The starting design is a 118-residue nanobody that sits against several strands and adjoining loops of its target, a VOC family protein from Actinomycetota.

Target sequence: MPEQPATISYIELPATELKDTKSFYTAVFGWSWVDYGPNYAAFAGAGIDGGFNTEATPATPHESGAESSNGPFVLFAANDLGAMERKIRDAGGEIVSGPYAYPGGNRFHFRDPSGNILGVYKSG

Starting nanobody: EVQLVESGGGLVQPGGSLRLSCAASGYTFSIRAMGWYRQAPGKGREFVAAILVDDLTLYADSVKGRFTISRDNSKNTVYLQMNSLRAEDTAVYYCAARISPDLPLQYWGQGTQVTVSS

Computed backbone of the complex, before any changes:
Amino acid sequence: MPEQPATISYIELPATELKDTKSFYTAVFGWSWVDYGPNYAAFAGAGIDGGFNTEATPATPHESGAESSNGPFVLFAANDLGAMERKIRDAGGEIVSGPYAYPGGNRFHFRDPSGNILGVYKSG
Amino acid sequence: EVQLVESGGGLVQPGGSLRLSCAASGYTFSIRAMGWYRQAPGKGREFVAAILVDDLTLYADSVKGRFTISRDNSKNTVYLQMNSLRAEDTAVYYCAARISPDLPLQYWGQGTQVTVSS
């Protein structure tokens, strides 16, 4: 039988604090959670398995002024970038770049409560 | 339908050891996580240990260094090796499994009693 190609099956993100992280991602993306002790929460509803770990440090420091992640860059698809910007700001996140056009459509970058920089895009 | 069957509970003296097993069956997808929770009389169910899809192991602070979770994927079985048992570890131990990335739903076994007493 031919070998199966490897796929991305789990994404772990750093968090400074689980309560704020869960509140943010629930409010913005509708995720739900399974807690595995005081330092780890797994999310559900993201389309891929993953979790947040308070024993890890975000790759991009808050003070850097960075508009892009120093590590892997995670992008979320959205139908309405303006609505998503509003949700993120209302939940306590920060818009750090965009919205701007790029060959795949339009996108913006945001910083979550732990300082992770991620993005949201709309095709087109 | 997912079925979880725990075994290995019993009566043990303080300082002793027990090994719990939980076999999962009745599903067609990979298990995303398996773990153990426990409930002492008059208390809520509390997290003990979990092993995630990437074999990351997670432990409650009260059991770190004494308990070890492991998994045999060929048998869809998770194990909890409990060493240096204390009276405070007395509880019903429940196996739990997650099989969906979309929902926080866990499936639960019926529990196995662990009693630590002289």

Residues are numbered sequentially along each chain, not by an antibody scheme. All structures and outcomes here come from computational predictions of the interface, not from measurement.

The binder's framework residue Phe47 and CDR2 residues Ala50, Leu52 and Leu58 gather around target Tyr36. Binder Leu52, Leu56 and Leu58 lie against target Tyr40, and binder Val53 meets target Tyr10. In CDR1, Arg32 forms a salt bridge with target Asp49. In CDR3, Pro101 shares a backbone hydrogen bond with target Gly45, while Pro104 rests on target Ser32.

## Mutant 1: R98L and Q106L

In silico, R98L with Q106L should sharply lower affinity relative to the starting design, the first parent. Both CDR3 residues originally graze target Val34 and Tyr36. The mutant cannot be placed reliably, so contacts do not explain the loss, and neither leucine can be blamed alone.

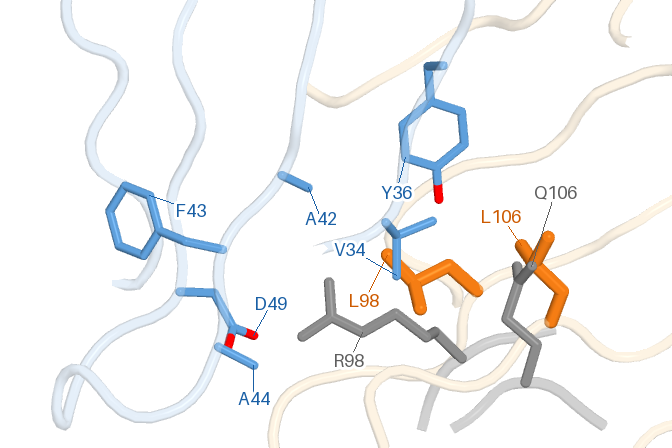
R98L and Q106L near target Val34 and Tyr36, with old side chains gray, new ones orange and target residues blue. Each close-up shows one of several predicted models, with close polar atoms joined by dashes; a bond that most other predictions lack is treated as absent in the text.

## Mutant 2: L56K

When it comes to L56K, predicted binding gets worse. A charged side chain replaces the CDR2 leucine that lies against target Tyr40, but with no dependable model of the new complex, the cause remains open.

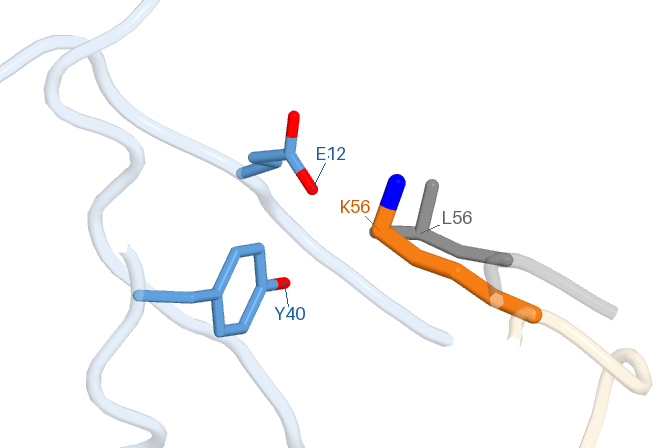
L56K with target Glu12 and Tyr40.

## Mutant 3: L58K

In simulations of the complex, the L58K mutant is predicted to bind far less favorably than the parent. Binder Leu58 contacts both target Tyr36 and Tyr40. The lysine's placement is uncertain, though a charge plausibly suits this aromatic patch poorly.

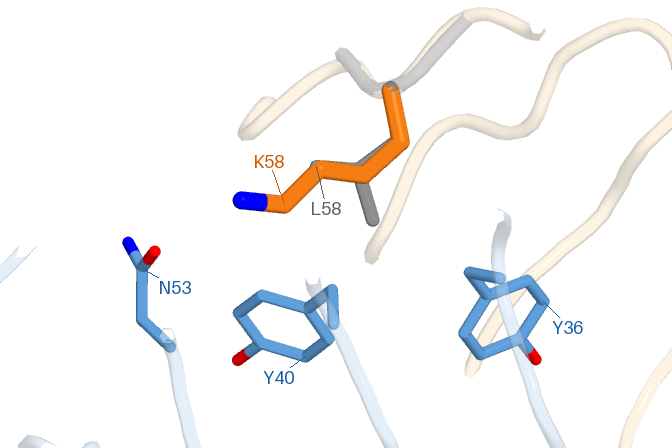
L58K laid onto the parent's pose, with target Tyr36, Tyr40 and Asn53.

## Mutant 4: D54F

The D54F mutant is predicted to bind more avidly than the parent, and becomes the new parent. In CDR2, Asp54 has no lasting target contact, whereas phenylalanine reaches target Tyr10, probably burying more nonpolar surface. Binder Ala33 also gains contact with target Tyr36.

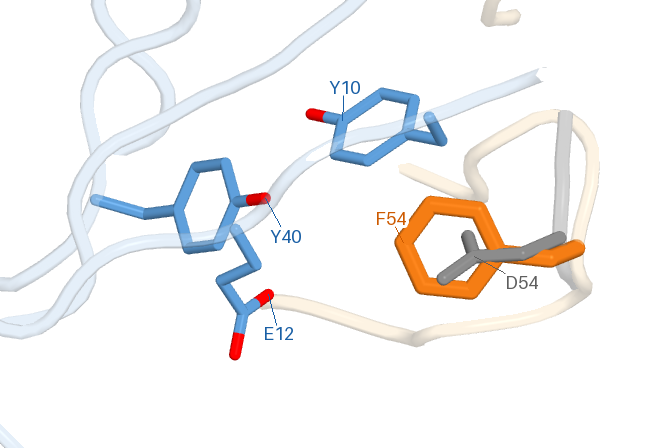
D54F with target Tyr10, Glu12 and Tyr40.

## Mutant 5: F54R

By computation, F54R should lower affinity. Arginine trades the ring contact with target Tyr10 for a hydrogen bond to target Ser9, and binder Ala33 leaves target Tyr36. Binder Leu52 and Val53 now lean on Tyr10, but apparently cannot make up for the phenylalanine.

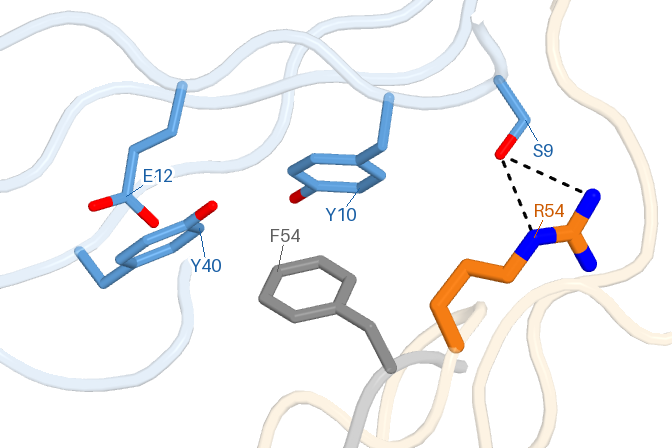
F54R with target Ser9, Tyr10, Glu12 and Tyr40.

## Mutant 6: L58F and R98L

With L58F and R98L, modelled binding gets much worse. In the parent, Leu58 meets target Tyr36 and Tyr40, and Arg98 hydrogen-bonds to the backbone of target Phe43. Disturbing either could matter, but the mutant has no trustworthy pose to examine.

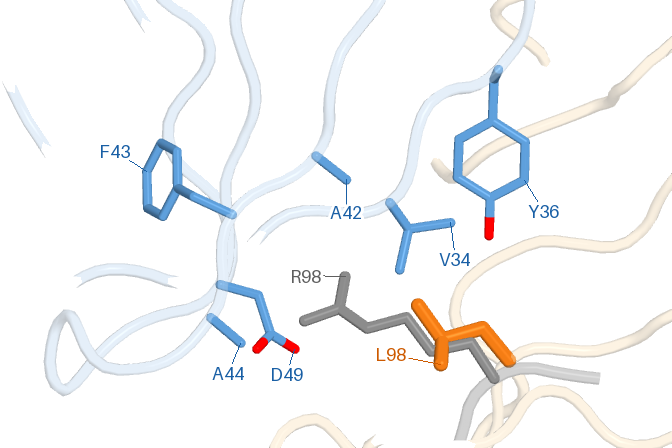
R98L with target Val34, Tyr36 and Phe43.

## Mutant 7: R32N and R98A

In simulations, the R32N and R98A mutant is predicted to bind less favorably than the parent. Neither new residue holds a target contact, so the salt bridge to target Asp49 and the hydrogen bond to target Phe43 disappear. The binder shifts, releasing target Gly45 and Ser32, and new hydrogen bonds to target Asn39 and Tyr36 seem insufficient compensation.

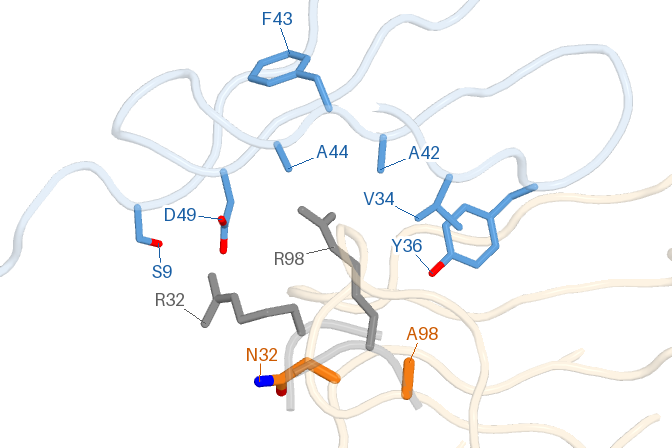
R32N and R98A with target Tyr36, Phe43 and Asp49.

## Mutant 8: A33V and L58I

The A33V and L58I mutant is expected to bind less avidly than the parent. Binder residue 33, in CDR1, still touches target Tyr36, and residue 58 keeps both its tyrosines. These unchanged partners leave the loss unexplained, although β-branched side chains may fit less well.

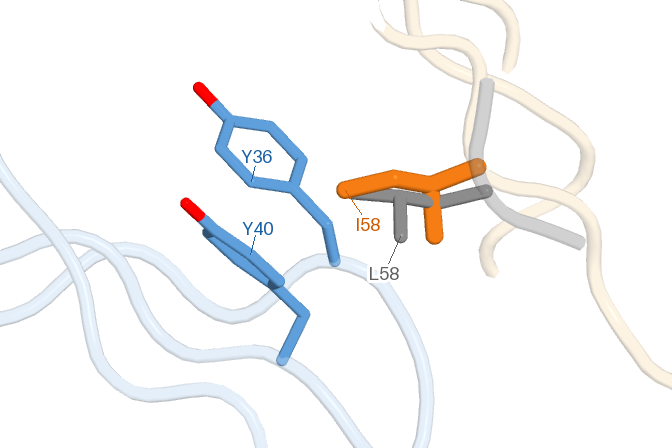
L58I with target Tyr36 and Tyr40.

## Mutant 9: F54R and L58M

In silico, F54R with L58M should reduce affinity. The replaced residues together cover target Tyr10, Tyr36 and Tyr40, and the new arrangement is uncertain. Since F54R is unfavorable alone, methionine's own effect cannot be judged.

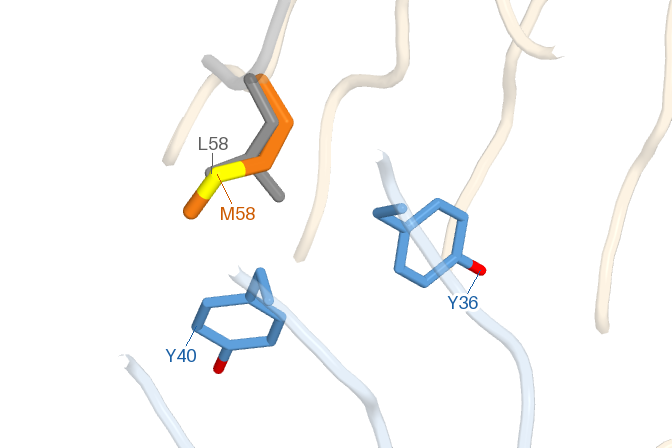
L58M with target Tyr36 and Tyr40.

## Mutant 10: P101I and L105D

For P101I with L105D, predicted binding gets better, and both CDR3 mutations pass into the parent. Ile101 keeps proline's backbone hydrogen bond to target Gly45 and contact with Asp49, and adds target Gly47. Residue 105 has no stable contact before or after. Elsewhere, binder Leu52 gains target Tyr10 while binder Ala33 loses Tyr36. A closer fit to the target loop may explain the gain, but neither mutation is tested alone.

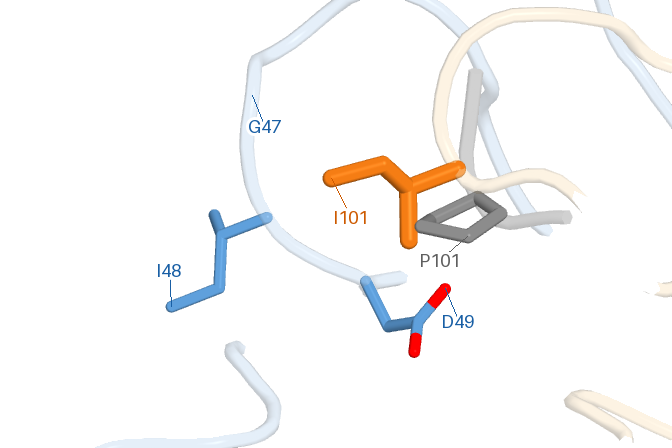
P101I with target Gly47, Ile48 and Asp49.

## Mutant 11: F54W and P104Y

In the simulated complex, the F54W and P104Y mutant is expected to bind much less favorably than the parent. Binder Tyr104 retains target Ser32, and binder Gln106 gains target Val34, but Trp54 loses hold of target Tyr10. This suggests that a larger ring cannot simply stand in for phenylalanine, though P104Y may also contribute.

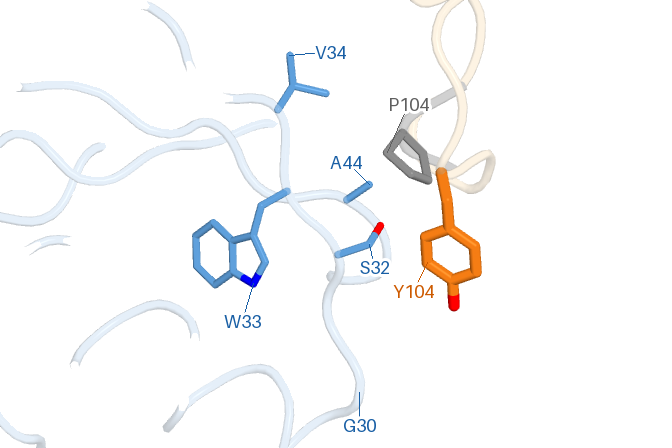
P104Y with target Ser32, Trp33 and Val34.

## Mutant 12: L56Y

The L56Y mutant is predicted to bind about as well as the parent, and is not kept. Tyrosine lies against target Tyr40 as leucine does, so the ring appears to add little.

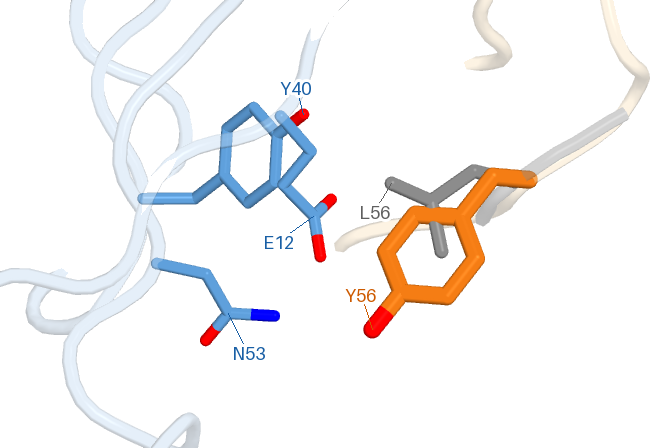
L56Y with target Glu12, Tyr40 and Asn53.

## Mutant 13: R32Y

In silico, R32Y should leave affinity about the same, and the parent stands. The salt bridge to target Asp49 gives way to a glancing contact, while binder Arg98 settles against target Val34. Either the bridge contributes little or the new contact offsets its loss.

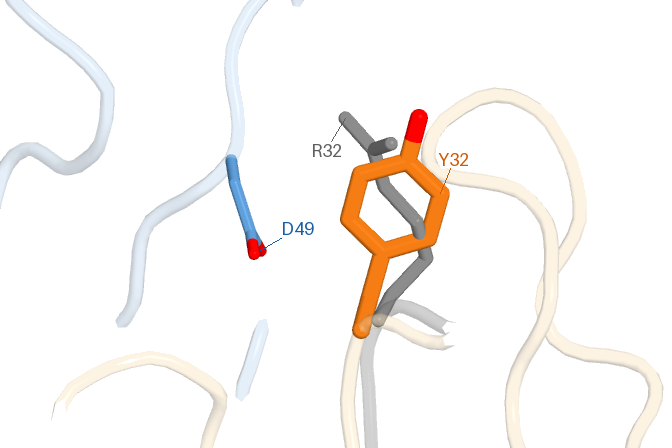
R32Y with target Asp49.

## Mutant 14: D102L and P104K

When D102L is paired with P104K, computed binding gets far worse. Binder Leu102 meets target Ala44, which the aspartate only skims, but Lys104 loses target Ser32. The binder moves, and its Ile101 parts from target Gly45 and Gly47. These CDR3 losses probably outweigh a new salt bridge between binder Lys64 and target Glu55.

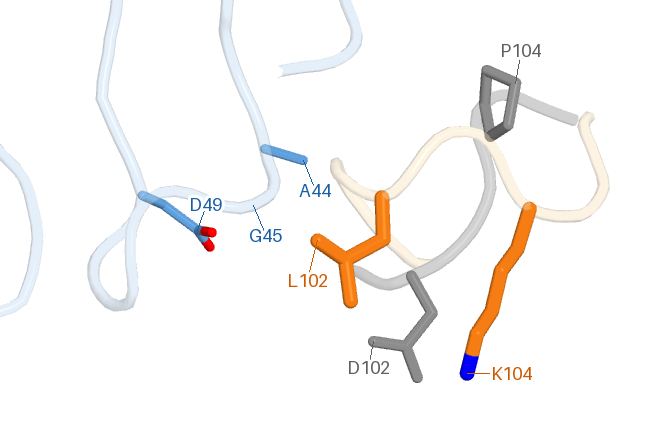
D102L and P104K with target Ala44, Gly45 and Asp49, the parent laid onto the new pose.

## Mutant 15: L56K and R98P

In simulations, the L56K and R98P mutant is predicted to bind more favorably than the parent, and replaces it. Binder Lys56 keeps the contact with target Tyr40, Pro98 brushes only target Tyr36 where arginine grazes several residues, and binder Leu52 loses target Tyr10. These contacts do not account for the gain. Proline might stiffen CDR3 helpfully, since L56K alone is unfavorable in the starting design, but the backgrounds differ and credit stays with the pair.

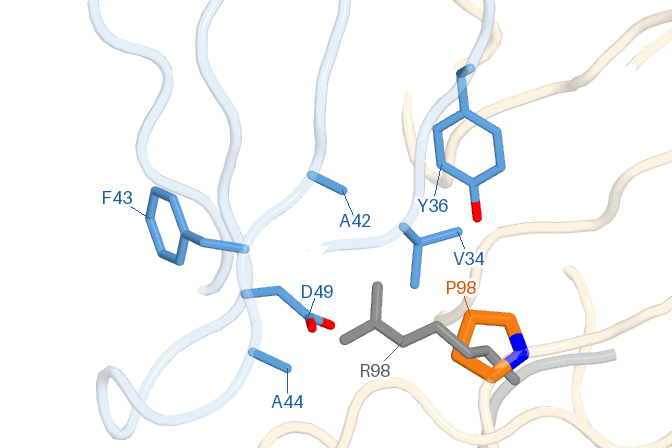
R98P with target Val34, Tyr36 and Phe43.

## Mutant 16: K56I and L58R

The K56I and L58R mutant is expected to bind far less avidly than the parent. Binder Arg58 keeps both tyrosine contacts and adds a salt bridge to target Glu55. However, binder Ile56 loses target Tyr40 and Phe54 loses target Tyr10, suggesting that an ion pair is a poor exchange for this packing.

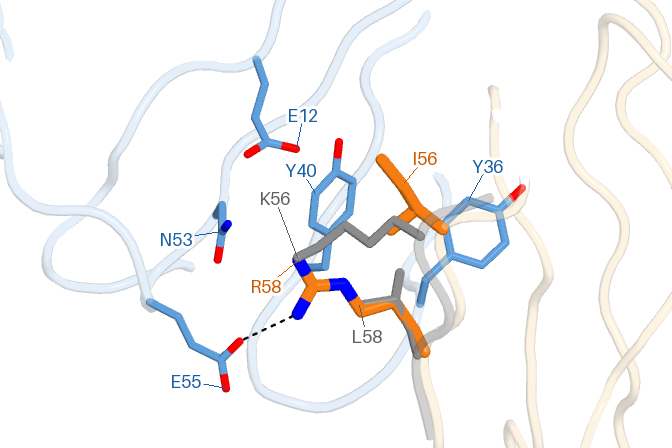
K56I and L58R with target Tyr36, Tyr40 and Glu55.

## Mutant 17: L52W and F54Q

By computation, L52W with F54Q should greatly lower affinity. Binder Trp52 keeps target Tyr36 and Tyr40 and adds packing and a hydrogen bond with Tyr10, while binder Ile31 and Tyr37 also gain contacts. Yet binder Gln54 loses Tyr10 and Leu58 loses Tyr36, so the new interactions may come at the expense of better ones.

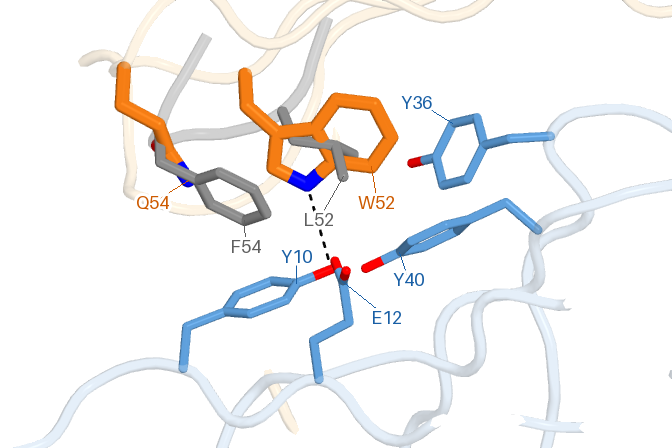
L52W and F54Q with target Tyr10, Tyr36 and Tyr40.

## Mutant 18: K56R and Q106G

With K56R and Q106G, predicted binding gets much worse. In the parent, Lys56 rests on target Tyr40 and Gln106 lightly touches target Val34 and Tyr36. Glycine might loosen CDR3, but no reliable pose emerges to support an explanation.

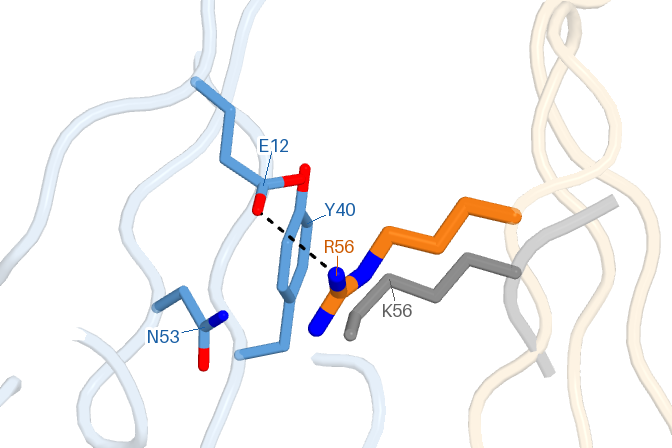
K56R with target Glu12, Tyr40 and Asn53.

## What the predictions favor

The best design is mutant 15, which carries D54F, L56K, R98P, P101I and L105D. It is predicted to bind far better than the starting design, with moderate confidence in its modelled interface.

Final nanobody: EVQLVESGGGLVQPGGSLRLSCAASGYTFSIRAMGWYRQAPGKGREFVAAILVFDKTLYADSVKGRFTISRDNSKNTVYLQMNSLRAEDTAVYYCAAPISIDLPDQYWGQGTQVTVSS

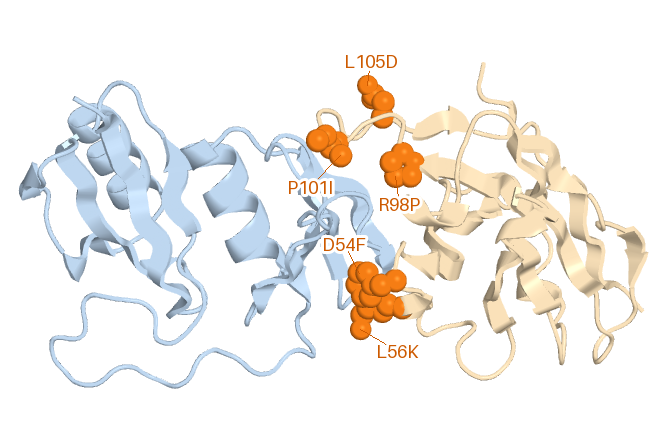
The final complex, with the target pale blue, the binder pale orange and side chains that differ from the start as orange spheres.

The predictions favor a largely nonpolar binder surface fitted to target Tyr10, Tyr36 and Tyr40. Binder Phe47, Ala50, Leu52 and Leu58 cover Tyr36, with both leucines extending to Tyr40, while Val53 and Phe54 cover Tyr10. Phenylalanine at 54 is the only gain traced to a single mutation. Leucine appears preferred at 58, where every mutant carrying a replacement fares worse, although only lysine is tested alone. Position 56 can meet Tyr40 with leucine, tyrosine or, in a suitable background, lysine.

In CDR3, the favored arrangement keeps the backbone hydrogen bond from residue 101 to target Gly45 and holds Pro104 against target Ser32. Isoleucine at 101 and proline at 98 are each supported only alongside their partner mutations. In CDR1, Arg32 pairs with target Asp49, though tyrosine serves about equally well.

The predictions argue against charge at binder position 58, against replacing Phe54 or Pro104, and against adding hydrogen bonds or salt bridges at the cost of the existing fit around the target's tyrosines.